# Reading mutations in a minibinder against GMP synthase

The target is GMP synthase (glutamine-hydrolysing) from Lentibacter, possibly a single domain of it.

Target sequence: MAQKVVLIHHGESRHTDRAADQLERLGYEVLNRHLYAGDTLPMLDDDIAGTIVYGGKYCITDIPDMKFLQDEMQWLEACIGAGLPVLGLCQGAQMIAHSLGGEVGPLEGEPCEFGYYELETLDVDFMPAGLRVPQAHFHAFTLPEGAELLARSETFPHQAFRYGEKTYGFQFHPEVTDEMFKDWQAAPWSGEHDARVGVQSRHQQDAFAEETHRTVDPWFRDFITKLFGSAT

Starting binder: MSAEEAREELRRAIEEGKKRFSEKKLDKITVRKFFMEAFAAILKEMEKELAEEGVSEEDIRAARRALLHAYYELPEELSEAQQ

All structures and binding outcomes here come from computation, not measurement.

## The binder's helices 2 and 3

Binder His69, on helix 3, rests against target Met43. What does H69R do to the starting design?

Prediction: Binding is weaker, so the start remains the running best. Arginine hardly reaches Met43, which suggests that the compact histidine ring fits this loop better.

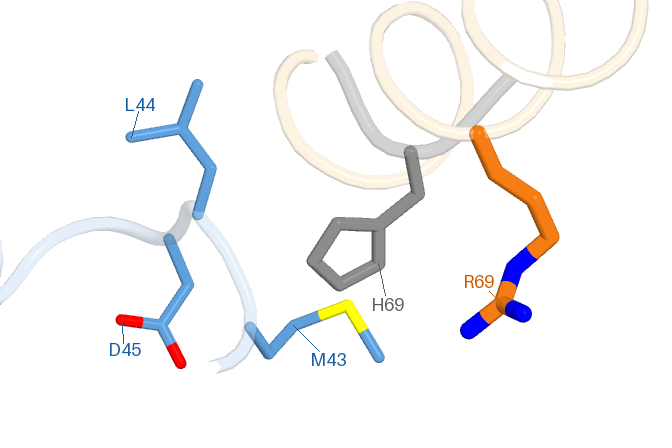
H69R near target Met43, Leu44 and Asp45, with the old side chain gray, the new one orange and target residues blue. The close-ups each come from a single predicted structure, whose polar contacts are dashed; some don't hold up in repeat predictions, and the text doesn't count them.

Binder Leu68 only grazes target Leu44, Ala78 and Ala82. How does the aromatic mutant L68F fare?

Prediction: Binding is far weaker. The mutant has no reliable pose to inspect, but a rigid ring may be too bulky for this space.

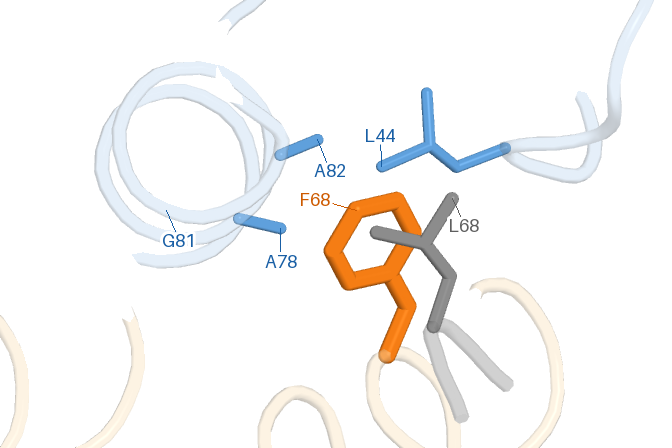
L68F with target Leu44, Ala78, Gly81 and Ala82.

On helix 2, binder Arg32 lies against target Glu77 and forms a salt bridge with it. What follows from R32H?

Prediction: Binding weakens greatly, and the binder cannot be placed with confidence. Histidine is shorter and mostly uncharged, so it probably cannot maintain the bridge.

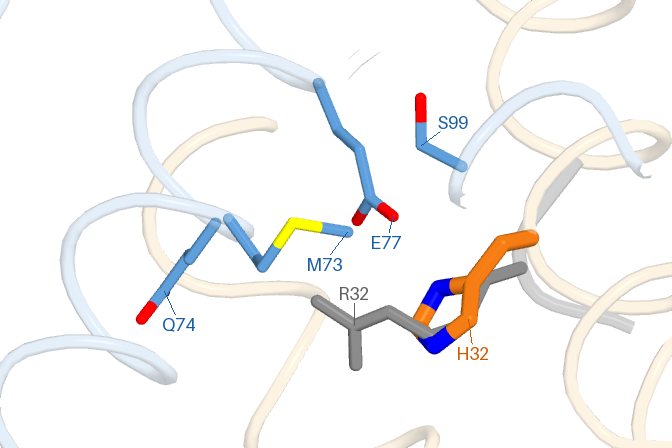
R32H with target Met73, Gln74, Glu77 and Ser99.

Binder Arg61, on helix 3, just brushes target Asp46. Does R61H matter?

Prediction: This mutant binds more weakly. Histidine brushes Asp46 too, so the contacts do not explain the difference.

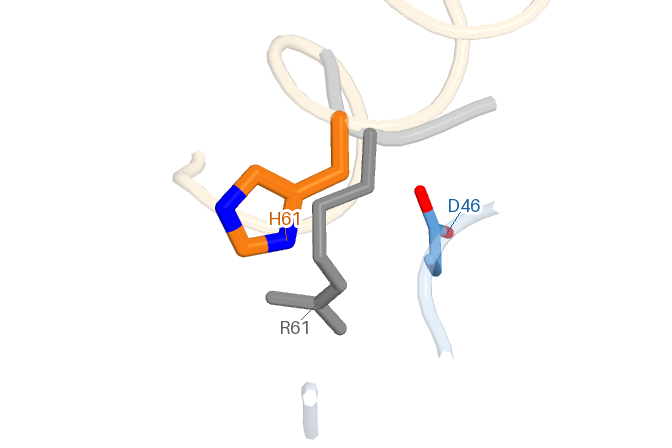
R61H beside target Asp46.

What if R32S puts a small polar side chain where the binder's arginine pairs with target Glu77?

Prediction: Binding is much weaker, with no dependable pose. Serine and histidine both lack arginine's reach and steady positive charge, the likely requirements here.

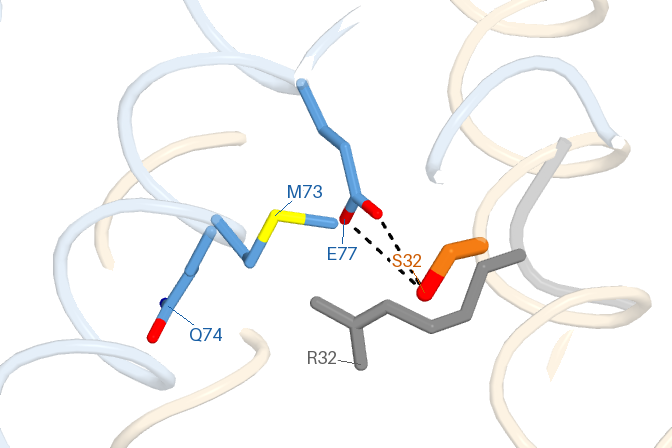
R32S with target Met73, Gln74 and Glu77.

Binder Leu43, on helix 2, sits against target Ala82. How does L43Y compare?

Prediction: Far weaker binding results, and the start is still the running best. No trustworthy pose emerges; tyrosine may need more room than the target helix leaves.

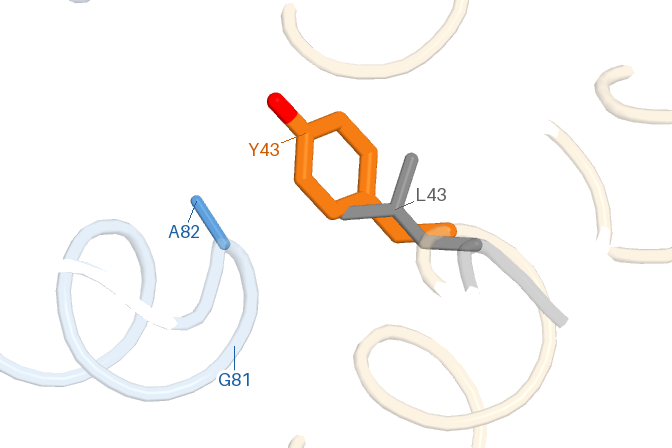
L43Y with target Gly81 and Ala82.

## Around target Leu44, Asp46 and Ala82

Binder Tyr72, on helix 3, lies against target Gln74 and Ala78, and its backbone hydrogen-bonds to Gln74. What happens with Y72M?

Prediction: Binding is stronger, and this mutant becomes the running best. Methionine keeps the backbone bond and the Ala78 contact while packing against target Leu44 instead of Gln74. Its flexible, nonpolar chain probably suits that hydrophobic patch better.

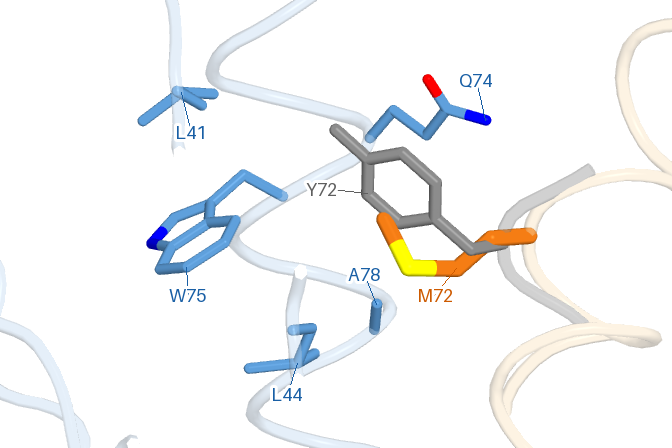
Y72M with target Leu41, Leu44, Gln74, Trp75 and Ala78.

With Met72 in place, binder Leu68 leans on target Leu44. What does L68M bring?

Prediction: Binding is about the same, so leucine stays. Methionine meets target Ala78, Cys79, Ala82 and Leu84. Elsewhere, binder Phe39 reaches target Ala78, binder Arg61 forms a salt bridge with target Asp47, and binder Arg65 hydrogen-bonds to the target's Asp46 backbone. However, binder Lys33 loses its bond to the target's Leu100 backbone, and binder Met36 and Glu37 let go of target Tyr163. The gains and losses may cancel.

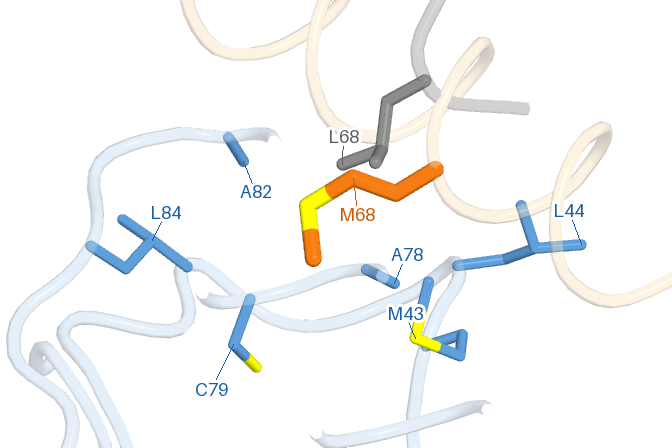
L68M with target Leu44, Ala78, Cys79, Ala82 and Leu84.

Binder Arg61 still has only a glancing contact with target Asp46. What is the effect of R61K, which keeps the charge?

Prediction: Binding is essentially unchanged, and arginine is retained. Lysine's contact with Asp46 is just as faint, consistent with a peripheral position.

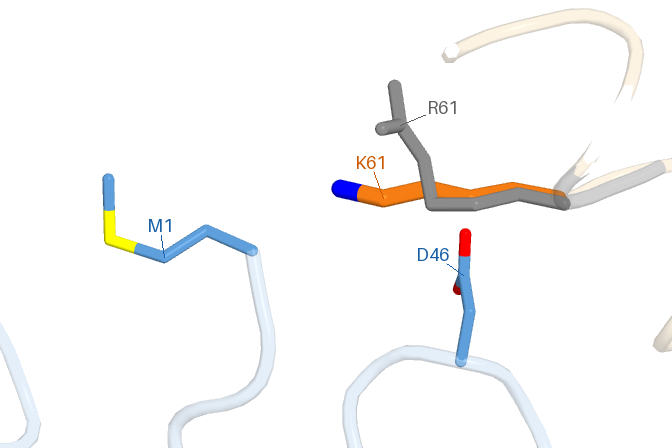
R61K with target Met1 and Asp46.

Binder Leu43 contacts target Ala82. How does L43F, a ring without tyrosine's hydroxyl, turn out?

Prediction: Binding is far weaker, and the binder's placement is uncertain. Both aromatic mutants fare badly, pointing to ring bulk as the likely problem.

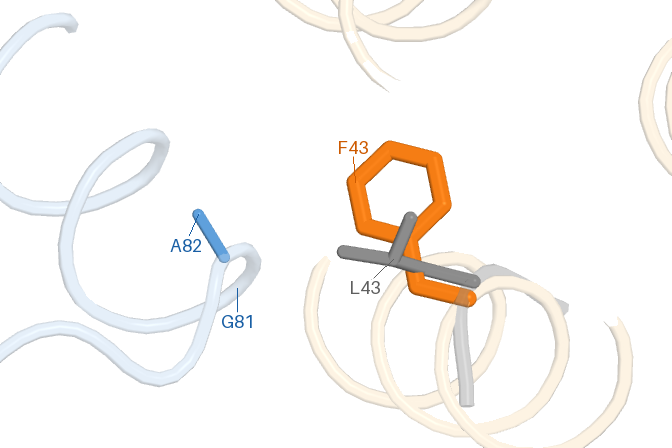
L43F laid onto the earlier design's pose, with target Gly81 and Ala82.

Binder Leu68 rests on target Leu44. What comes of L68I, which moves the side chain's branch closer to the backbone?

Prediction: Stronger binding makes this the running best, with Met72 retained. Isoleucine touches both Leu44 and Ala82 of the target, although binder Arg32 no longer packs against target Glu77. Since leucine and isoleucine are the same size, shape probably explains the gain.

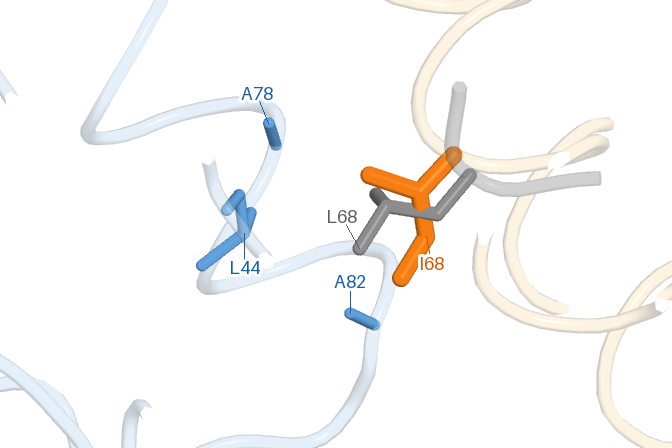
L68I with target Leu44, Ala78 and Ala82.

## Helix 3 near target Gln74

Binder Pro75 touched target Gln74 at the start but has no consistent contact in the running best. What does P75S do?

Prediction: Binding is stronger, and Ser75 joins the running best. Serine only skims target Gln74 and Glu77, so its contacts explain little. Proline cannot donate a backbone hydrogen bond, and replacing it may let helix 3 form more regularly.

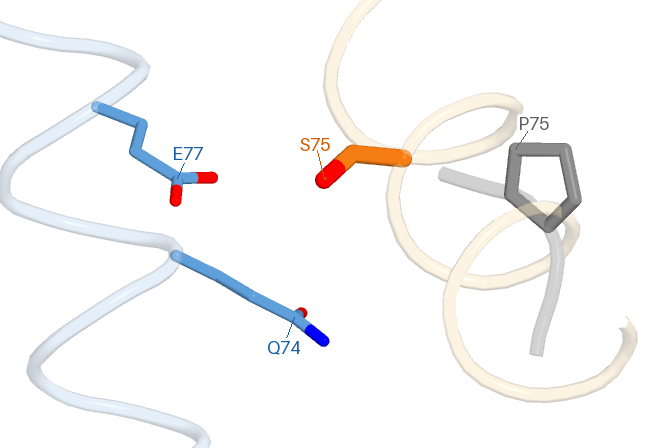
P75S with target Gln74 and Glu77, the old binder laid onto the new pose.

Next door, binder Glu76 grazes target Gln74. Does removing its charge through E76Q make a difference?

Prediction: Binding holds level, and the mutation is not kept. Glutamine also grazes Gln74, so the charge seems to matter little.

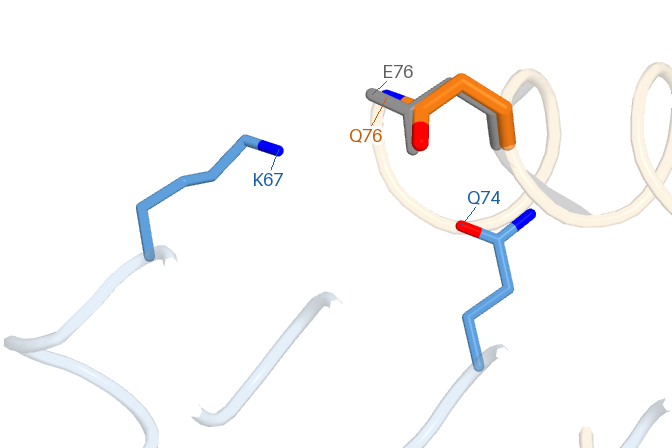
E76Q with target Lys67 and Gln74.

## Helix 2 and its neighbours on helix 3

Binder Met36, on helix 2, nestles against target Glu77 and Ile80. How does M36F fare?

Prediction: Binding is weaker. Phenylalanine keeps the Glu77 contact but trades target Ile80 for Leu100, perhaps because a stiff ring cannot follow methionine's path.

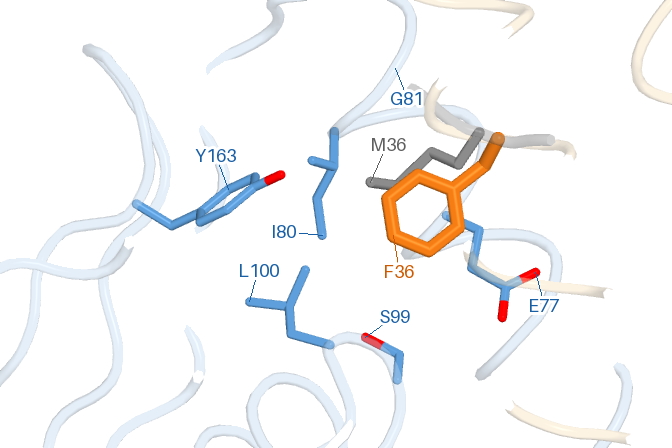
M36F with target Glu77, Ile80, Leu100 and Tyr163.

Binder Tyr71, on helix 3, covers target Ala78. What happens when Y71F removes its hydroxyl?

Prediction: Binding is much the same, so tyrosine stays. Phenylalanine contacts target Glu77 and Ala78, and binder Arg32 regains its packing against Glu77. The hydroxyl appears dispensable, and the added contacts bring no clear benefit.

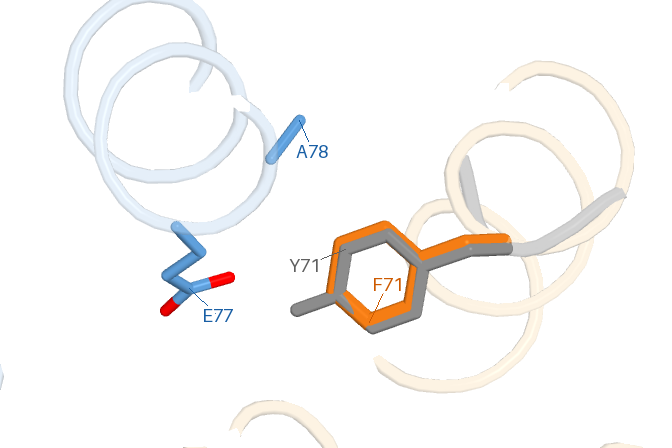
Y71F with target Glu77 and Ala78.

Binder Met36 still lies on target Glu77 and Ile80. What about M36Q, a polar replacement of similar length?

Prediction: Weaker binding leaves methionine in place. Glutamine keeps both contacts and adds a hydrogen bond to the Glu77 backbone. Burying its amide beside Ile80 may cost more than that bond returns.

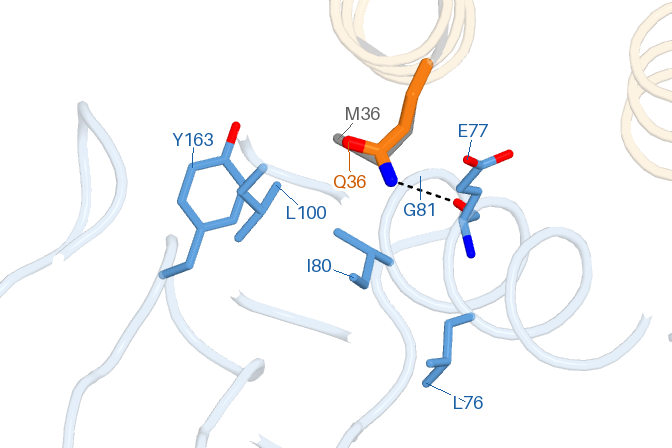
M36Q with target Glu77, Ile80, Gly81 and Tyr163.

Binder Arg61 remains at the edge of target Asp46. How does R61H behave now that Ile68, Met72 and Ser75 are present?

Prediction: Binding is comparable this time, and arginine is kept. Histidine again makes only slight contact with Asp46, leaving it unexplained why the same mutation weakened the start's predicted binding.

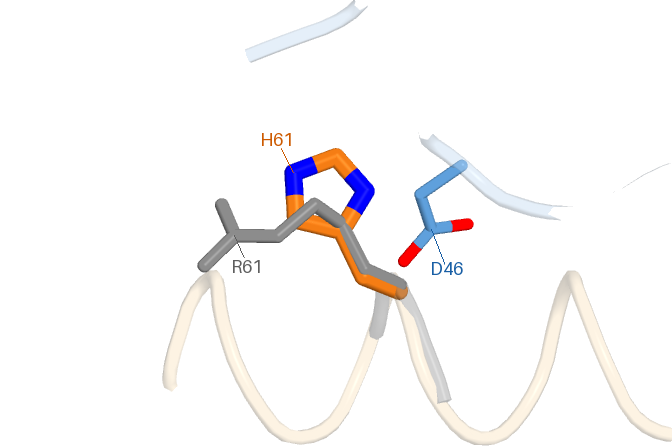
R61H next to target Asp46.

Binder Lys33, on helix 2, lies against target Leu100 and hydrogen-bonds to the backbones of target Leu100 and Glu145. What does K33F change?

Prediction: Binding is about equal, and the running best stands. Phenylalanine loses both bonds but still rests on Leu100. Nonpolar contact may compensate, or the bonds may contribute little.

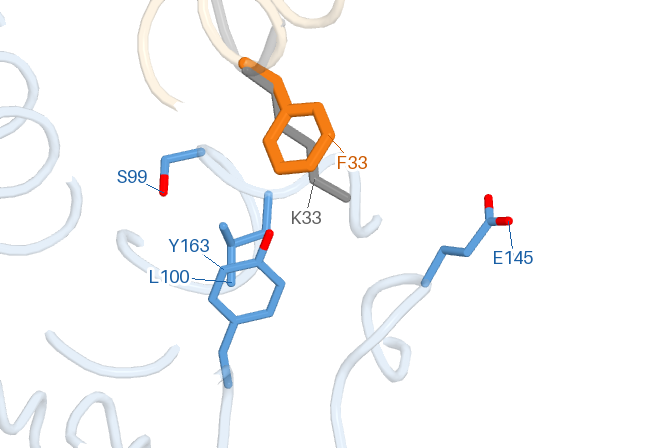
K33F with target Ser99, Leu100, Glu145 and Tyr163.

## The whole interface

The best design overall carries L68I, Y72M and P75S. Its predicted binding is far stronger than the start's, and its interface is modelled with confidence.

Final binder: MSAEEAREELRRAIEEGKKRFSEKKLDKITVRKFFMEAFAAILKEMEKELAEEGVSEEDIRAARRALIHAYMELSEELSEAQQ

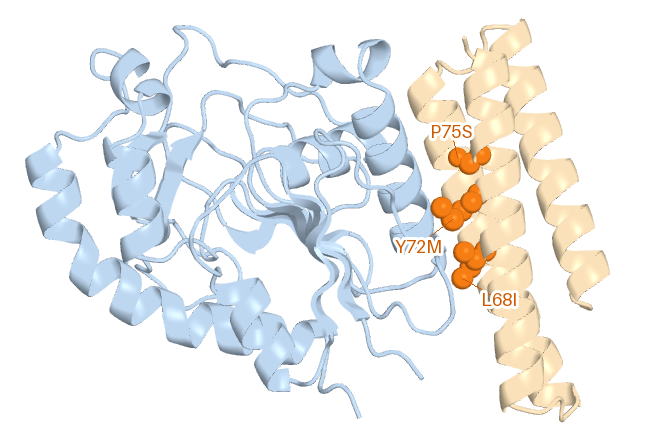
The final complex, with the target pale blue, the binder pale orange and side chains that differ from the start as orange spheres.

The predictions favor nonaromatic, hydrophobic side chains at four binder positions: Ile68 and Met72 over the target's Leu44, Ala78 and Ala82 patch, Leu43 against target Ala82, and Met36 against target Glu77 and Ile80. They also favor a long, positive Arg32 paired with target Glu77, histidine over arginine at binder position 69 beside target Met43, and serine over proline at binder position 75.

Binder positions 33, 71 and 76 tolerate the replacements tried, as does 61 in the later designs. The changes to avoid, by these predictions, are aromatic rings at binder positions 36, 43 and 68, a polar amide at 36, and shorter, uncharged side chains at 32.